# Shaping an antibody against the mouse NOD1 CARD

The target is the CARD domain of mouse nucleotide-binding oligomerization domain-containing protein 1 (NOD1): GCHSHIKLLKINREHLVTNIRNTQCLVDNLLENGYFSAEDAEIVCACPTKPDKVRKILDLVQSKGEEVSEFFLYVLQQLEDAYVDLRLWLSEI

The starting binder is an antibody Fv: VH: QVQLQQWGAGLLKPSETLSLTCAVYGGSFSGYIYSWIRQPPGKGLEWIGEILSSGIADYNPSLKSRVTMSVDTSKNQFSLKVSSVTAADTAVYFCARQDKVQRENIVWGKGTTVTVSS VL: QSVLTQPPSASGTPGQRVSISCSGSSSNIGSNSVWWYQQLPGTAPKLLIFFNKLRPSGVPDRFSGSKSGTSASLAISGLRSEDEADYYCAAYDSSTSSWVFGTGTKVTVL

Predicted starting complex, target first:
Amino acid sequence: GCHSHIKLLKINREHLVTNIRNTQCLVDNLLENGYFSAEDAEIVCACPTKPDKVRKILDLVQSKGEEVSEFFLYVLQQLEDAYVDLRLWLSEI
Amino acid sequence: QVQLQQWGAGLLKPSETLSLTCAVYGGSFSGYIYSWIRQPPGKGLEWIGEILSSGIADYNPSLKSRVTMSVDTSKNQFSLKVSSVTAADTAVYFCARQDKVQRENIVWGKGTTVTVSS
Amino acid sequence: QSVLTQPPSASGTPGQRVSISCSGSSSNIGSNSVWWYQQLPGTAPKLLIFFNKLRPSGVPDRFSGSKSGTSASLAISGLRSEDEADYYCAAYDSSTSSWVFGTGTKVTVL
Repeated sequence: GCHSHIKLLKINREHLVTNIRNTQCLVDNLLENGYFSAEDAEIVCACPTKPDKVRKILDLVQSKGEEVSEFFLYVLQQLEDAYVDLRLWLSEI
Repeated sequence: QVQLQQWGAGLLKPSETLSLTCAVYGGSFSGYIYSWIRQPPGKGLEWIGEILSSGIADYNPSLKSRVTMSVDTSKNQFSLKVSSVTAADTAVYFCARQDKVQRENIVWGKGTTVTVSS
Repeated sequence: QSVLTQPPSASGTPGQRVSISCSGSSSNIGSNSVWWYQQLPGTAPKLLIFFNKLRPSGVPDRFSGSKSGTSASLAISGLRSEDEADYYCAAYDSSTSSWVFGTGTKVTVL
């Protein structure tokens, strides 16, 4: 349906892994708003590569539900780096 | 800047079909969620449904059997039909557009009063 | 059929703090963010709060929101005469794939 942010993240996983460049700002925003715990942030930090960090963030966000998934997409849209094409893509889908 | 204009028949008899249209001016049509919300006189807001420019729609379960929404992307318009109307369908009907990503960006139409006579 | 429960009215004098409760269930407020709308007489609703506590640009910081469990609250500090309006909470309900509004609260400034 119109509101499934979990589904949107699942369908577009490879695009997100490829195009997200700044995982620290994402994790900081999720922590600040109570959606990630310190333990979640440590799990992401332990991932060896940026693509693996993004995959872990997506897994954690999706497992936490629709509200967290919706917030993730909202925060992602606020990123100013390298994501101009990502913002346009998100508005088209 | 972005504006919604809405129109349709305001006076109906029971059993007729309500048909309303909403057009988007000053902005793009794709990338948004399009909604209809109604408000009976002196009562609260009731969400009717929402539709994407792709045509994917969700409807209020209590109204779903009588409601159809549609889009016309060539005209930047979306529409509502409510079949088999009764006095309970008397309300002000609002259209709205919400950004799929920057969710706080919501624009509302001014409302259309629909009266179902006896 | 699903509806979020709000008190029918609330009142205060200028400068006071007024709070409006919004009670739902695990399938709506418990699982999804709470949104608040202000409706001035004869107008369409205007968004005041989204994602439980965030304010759109142009909404003054005397409006604040919070959520705990299946309940939410809107607070208006420094009450002003222009705050006299109807206020509605809203949340998506995952069990019905639909948005639900609160019953509405009329705020009166004495």

Binder residues carry HC or LC, for heavy or light chain, and unprefixed residues belong to the target. Numbering runs sequentially along each chain.

The site includes the target's N-terminal loop (G1, C2, H3), a helix bearing acidic E67 and E70 alongside F71, Y74 and Q77, and the C-terminal stretch ending at I93. At the start, CDR-H2 and CDR-L3 meet the N-terminus, while CDR-H3 and CDR-L2 share the helix. All structures and binding outcomes here are predictions from computed models, not measurements.

## 1. LC S31D and LC Y92Q

The predicted effect of LC S31D and LC Y92Q on binding is neutral. LC D31 hydrogen-bonds to E67 backbone to backbone, which makes no use of its new charge. LC Q92 rests against C2, whereas the tyrosine lay against H3. Heavy-chain contacts are both gained and lost, and the starting sequence remains the best design so far.

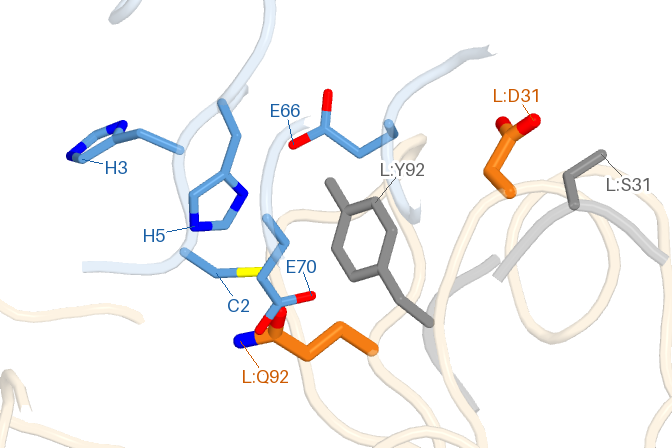
LC Y92Q and LC S31D, with old side chains gray, new ones orange, and target C2, H3, H5, E66 and E70 blue. Only one of the repeated predictions is pictured each time, with dashes for its possible hydrogen bonds; the discussion ignores those that don't recur across predictions.

## 2. HC G31N and HC A57S

The outcome of HC G31N and HC A57S is a predicted gain in binding. In CDR-H1, asparagine supplies a side chain that settles against S91, which glycine only grazed. HC S57, like the alanine, hardly reaches C2. The added contact may explain the gain, but neither change is tested alone. Both are carried forward.

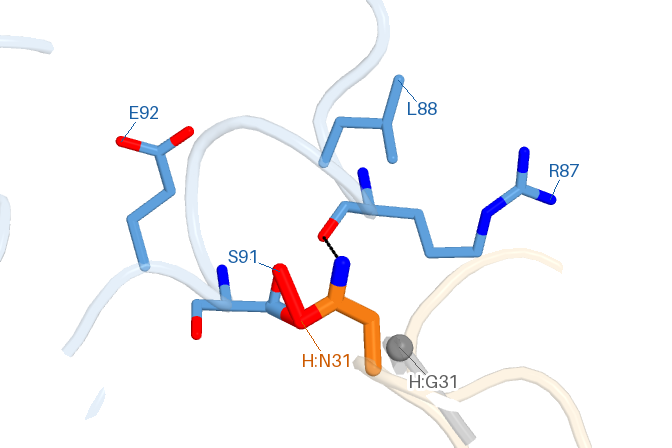
HC G31N with target R87, L88, S91 and E92.

## 3. HC K100Y

What HC K100Y does in the model is probably reduce binding. The CDR-H3 lysine only brushes H5, while the tyrosine bonds to H5 through its backbone and leans on E92. However, HC N31 leaves S91 and HC I56 leaves G1, so fitting the ring may cost more than it returns here. The change is not kept.

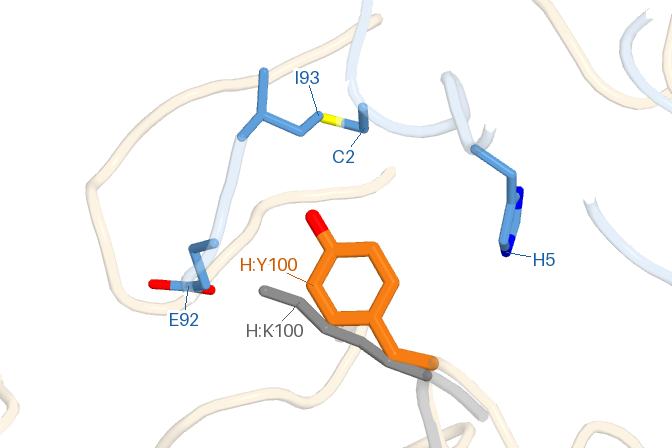
HC K100Y with target C2, H5, E92 and I93.

## 4. HC R103F, LC N32K and LC W99Q

With HC R103F, LC N32K and LC W99Q, the binder's predicted hold loosens greatly. Phenylalanine cannot replace the salt bridge from HC R103 to E70. LC N32 and LC W99 had only glancing contacts, although a large tryptophan may also support the antibody's own loops. The model finds no reliable placement for this binder, so the cause stays uncertain, and all three changes are dropped.

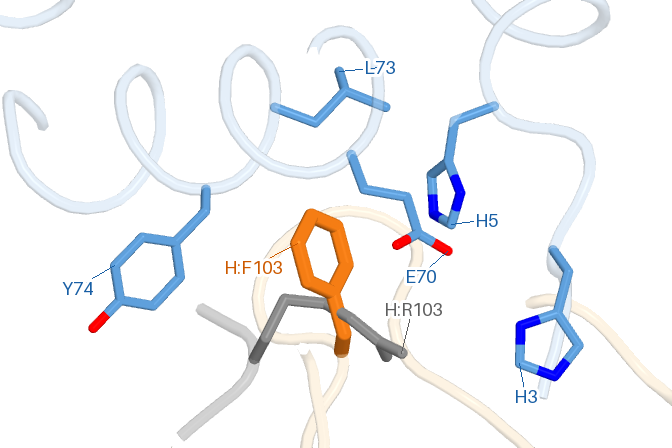
HC R103F with target H3, H5, E70, L73 and Y74.

## 5. LC F51S and LC Y92R

The computed effect of LC F51S and LC Y92R on binding is detrimental. LC F51, in CDR-L2, lies across E70, F71 and Y74, and serine trades that packing for a hydrogen bond to E70. LC R92 keeps the tyrosine's contact with H3. Lost nonpolar cover on the helix is the likelier cause, and design 2 remains the best so far.

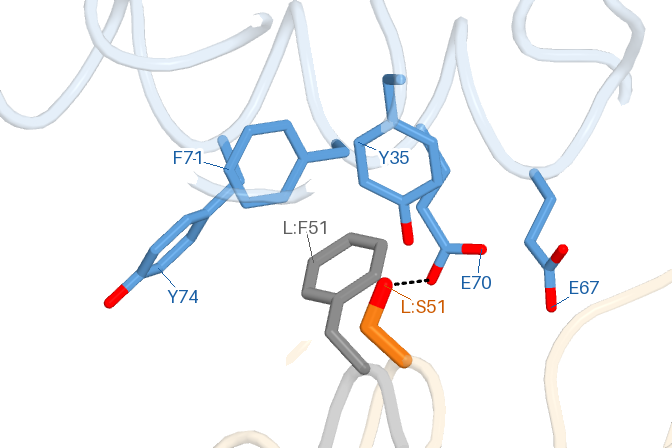
LC F51S with target Y35, E67, E70, F71 and Y74.

## 6. HC N31G, HC R103P and LC F51P

The outcome of HC N31G, HC R103P and LC F51P is a predicted loss of binding. HC G31 gives up packing against S91, and HC P103 sits against Y74 instead of bridging to E70. LC P51 only skims E70 and F71, so the helix again loses cover, though any of the three changes could contribute. None is kept.

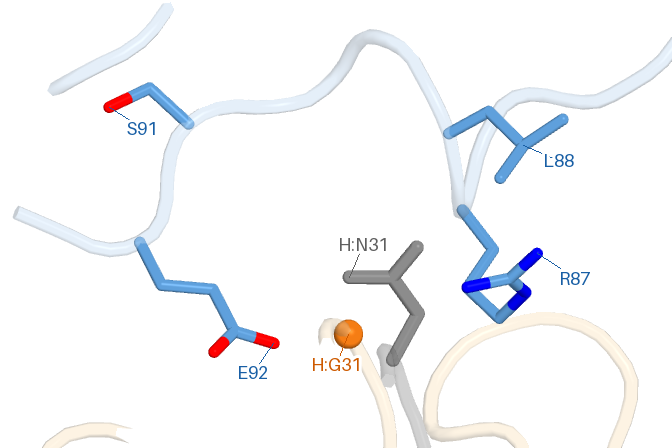
HC N31G with target R87, L88, S91 and E92.

## 7. LC S33Q and LC N52E

What LC S33Q and LC N52E do, basically, is sharply reduce predicted binding. Both original residues meet E67, LC S33 by packing and LC N52 by a hydrogen bond. A glutamate facing this acidic patch could be repelled, and glutamine could crowd it, but the modelled complex is too uncertain to show new contacts. The pair is set aside.

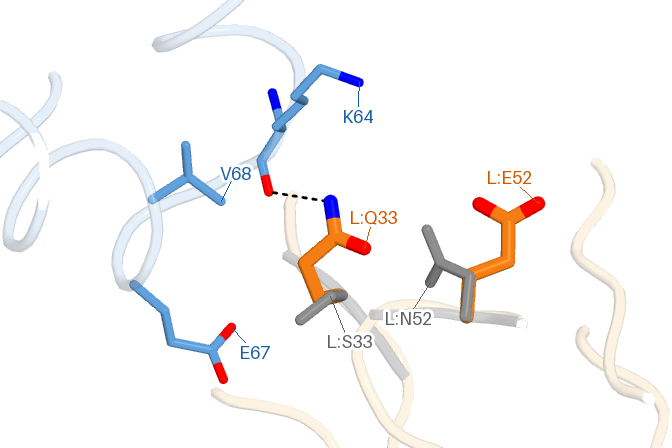
LC S33Q and LC N52E with target K64, E67 and V68, the old binder laid onto the new pose.

## 8. HC N31G, HC L52D and HC R103P

With HC N31G, HC L52D and HC R103P, the modelled hold is essentially unchanged. Packing against S91 and C2 fades at the first two positions, while HC P103 again exchanges E70 for Y74. HC V101 and HC Q102 pick up R87, perhaps compensating. Design 6 shares two of these changes, which points to LC F51P as its likely liability. Nothing is carried forward.

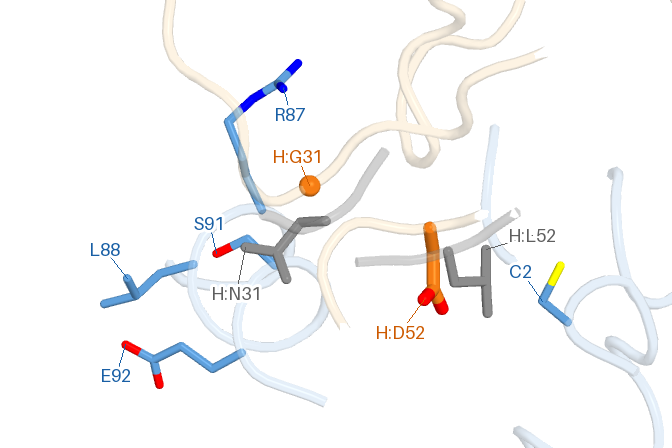
HC N31G and HC L52D with target C2, R87, L88, S91 and E92.

## 9. HC L52N, LC S33N and LC Y92R

The effect of HC L52N, LC S33N and LC Y92R on predicted binding is neutral. HC N52 still meets C2, and LC R92 still meets H3. LC N33 adds hydrogen bonds to Y35, E70 and the E67 backbone, but LC N52 loses its bond to E67. Since LC Y92R is tolerated here, LC F51S looks more responsible for the loss in design 5. The best design so far stands.

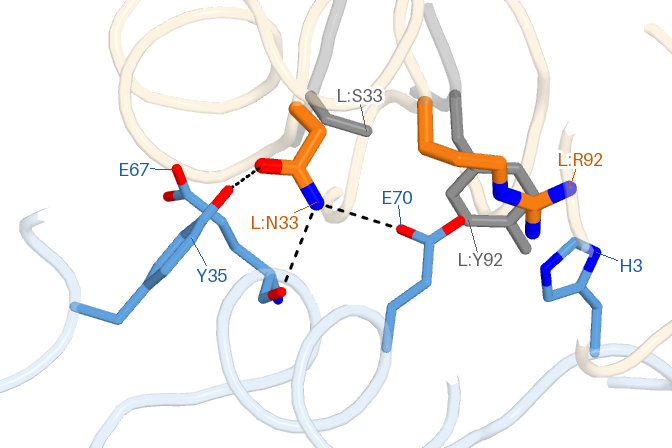
LC S33N and LC Y92R with target H3, Y35, E67 and E70.

## 10. LC Y92N

The outcome of LC Y92N is no real change in computed binding. This CDR-L3 position swaps ring packing against H3 for a hydrogen bond to the G1 backbone. Made alone, the change suggests that the aromatic ring is dispensable here. It brings no advantage, so the tyrosine stays.

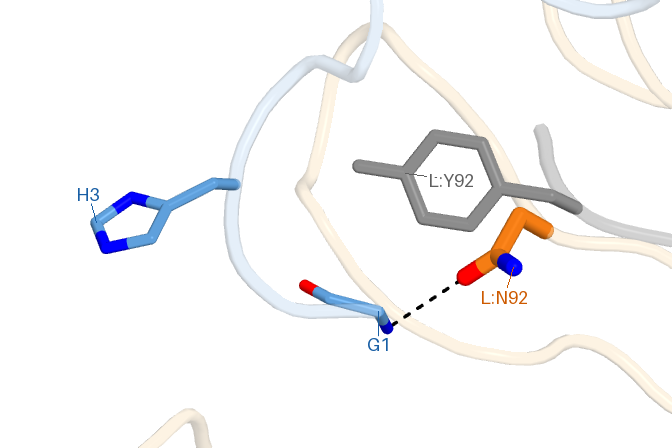
LC Y92N with target G1 and H3.

## 11. HC E50D, HC I51Q and HC Q102H

What HC E50D, HC I51Q and HC Q102H do is reduce expected binding. HC H102 keeps the glutamine's packing against Q77, adds hydrogen bonds to Q77 and Q78, and reaches Y83. Yet the shorter HC D50 nearly loses C2, and HC Q51, as marginal to C2 as the isoleucine was, may support CDR-H2 less well. These costs could outweigh the histidine's contacts, and all three changes are discarded.

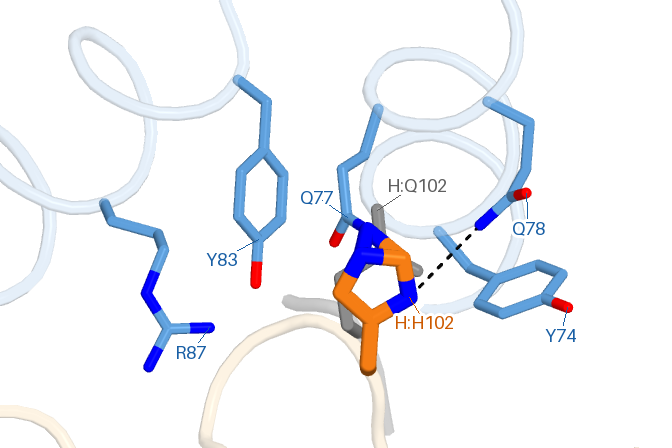
HC Q102H with target Y74, Q77, Q78, Y83 and R87.

## 12. HC I51V, HC L52F and LC Y92F

With HC I51V, HC L52F and LC Y92F, the predicted hold loosens drastically. HC V51 loses its faint contact with C2, HC F52 meets G1 and H3 instead of C2, and LC F92 stays against H3. HC E50 also shifts from C2 to H3. The bulkier HC F52 may be displacing the target's N-terminus, though the change is not isolated. Design 2 is still the best so far.

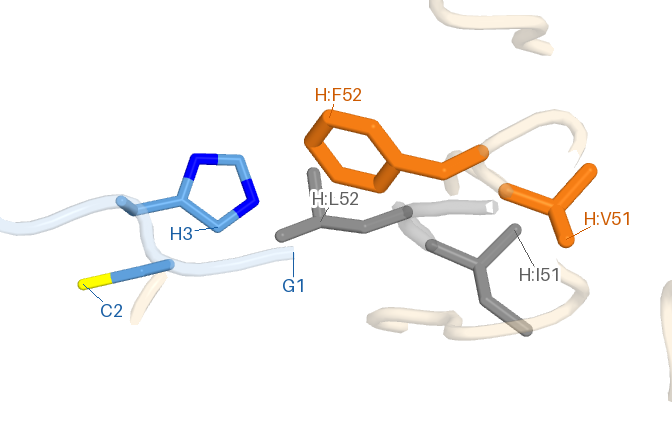
HC L52F and HC I51V with target G1, C2 and H3.

## 13. HC K100Y, HC R103P and LC F51L

The predicted effect of HC K100Y, HC R103P and LC F51L on binding is favorable. HC Y100 now packs against L8, where the lysine only grazed H5. HC P103 trades the E70 salt bridge for Y74, which LC L54 also reaches, and LC S33 gains a hydrogen bond to E70. Unlike serine or proline, LC L51 preserves the packing across E70, F71 and Y74.

HC K100Y alone was probably harmful, so the gain seems to depend on the combination, perhaps through a better nonpolar fit around Y74. All three changes are carried forward.

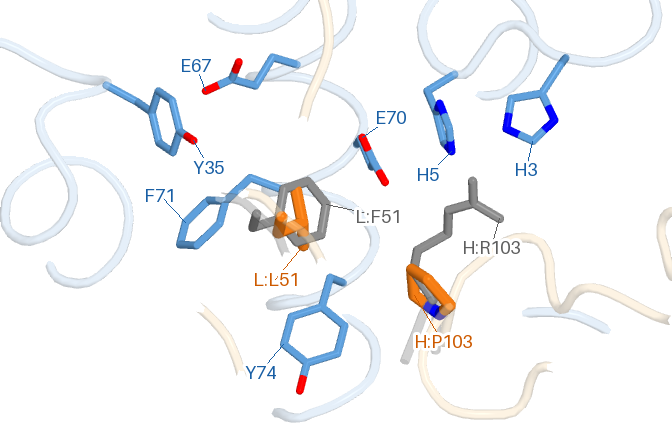
LC F51L and HC R103P with target residues including E67, E70, F71 and Y74.

## 14. HC D99S

The outcome of HC D99S is a slight predicted gain in binding. The aspartate packs against R87 and forms a salt bridge with it, while serine scarcely reaches it. Next door, HC Y100 gains packing against I93 and a hydrogen bond to the C2 backbone. Exposed salt bridges are often worth little, and releasing this one may let CDR-H3 settle better. This becomes the best design so far.

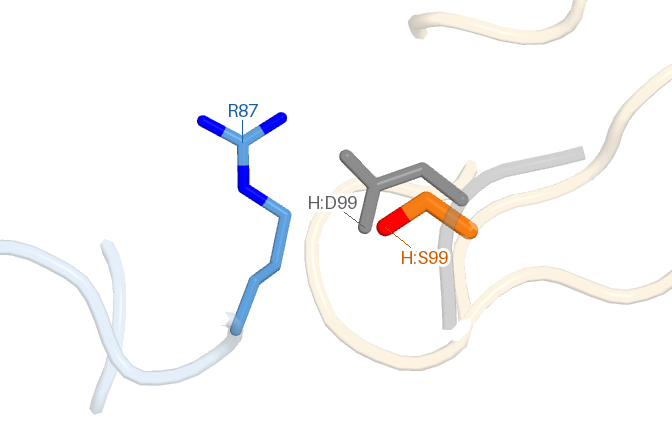
HC D99S with target R87.

## 15. HC N31Y

What HC N31Y does, basically, is leave modelled binding as it was. By now HC N31 hydrogen-bonds to the R87 backbone and, through its own backbone, to E92. Tyrosine keeps the latter bond, moves the former to L88, and lies against L88, L90 and E92, while HC V101 loses L86. The contacts do not fully explain why the extra packing brings nothing. Asparagine stays.

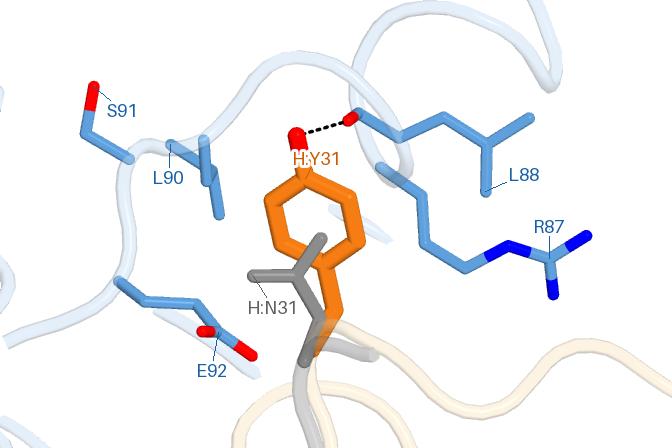
HC N31Y with target R87, L88, L90, S91 and E92.

## 16. LC L51F and LC L54K

With LC L51F and LC L54K, the computed hold loosens greatly. Both leucines lay against Y74, with LC L51 also covering E70 and F71, and no dependable pose emerges without them. Phenylalanine fitted earlier designs, so the charged lysine is a natural suspect, but the ring may also fit this altered interface poorly. Neither change is kept.

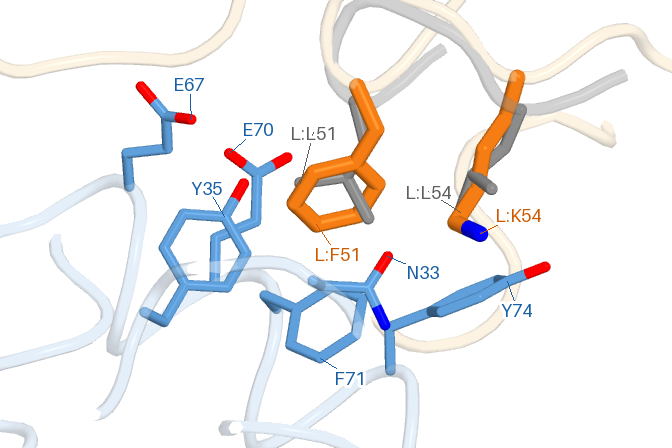
LC L51F and LC L54K with target N33, Y35, E67, E70, F71 and Y74.

## The best design overall

Design 14 is the best, with far better predicted binding than the start. It carries HC G31N, HC A57S, HC D99S, HC K100Y, HC R103P and LC F51L.

Its sequence is: VH: QVQLQQWGAGLLKPSETLSLTCAVYGGSFSNYIYSWIRQPPGKGLEWIGEILSSGISDYNPSLKSRVTMSVDTSKNQFSLKVSSVTAADTAVYFCARQSYVQPENIVWGKGTTVTVSS VL: QSVLTQPPSASGTPGQRVSISCSGSSSNIGSNSVWWYQQLPGTAPKLLIFLNKLRPSGVPDRFSGSKSGTSASLAISGLRSEDEADYYCAAYDSSTSSWVFGTGTKVTVL

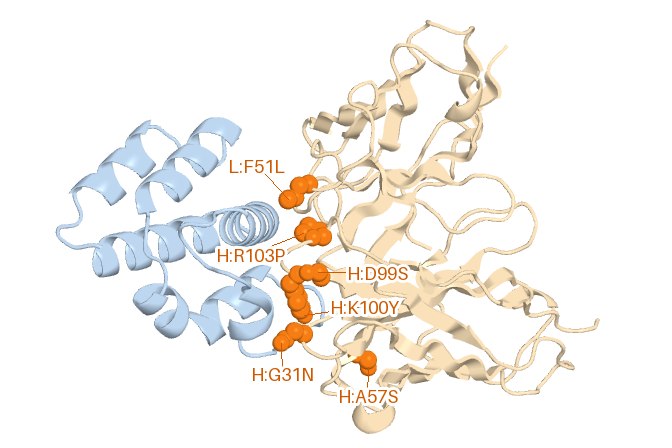
The whole final complex, with the target pale blue, the binder pale orange, and side chains that differ from the start as orange spheres.

## What this target wants from a binder

The predictions favor nonpolar cover over F71 and Y74. LC L51 spans both, while LC F50, LC L54 and HC P103 gather around Y74. Beside this patch, acidic E67 and E70 suit small polar or positive partners, here LC S33, LC N52 and LC K67.

In CDR-H3, the favored set is a small HC S99, an aromatic HC Y100 against H5, L8 and I93, and a nonpolar HC V101 against L73 and L86. The tyrosine appears beneficial only in the company of HC P103 and LC L51. HC E50, HC L52 and HC D58 cradle C2, and HC position 31 accepts asparagine or tyrosine against the C-terminal stretch. LC position 92 tolerates several polar side chains.

The predictions disfavor serine or proline at LC position 51, an acid facing E67, a lysine replacing LC L54, and a shortened HC E50 or bulkier HC L52 beside C2. Each warning is inferred from changes made in groups. Extra hydrogen bonds and salt bridges do not reliably improve predicted binding, so each is best weighed against the packing it disturbs elsewhere.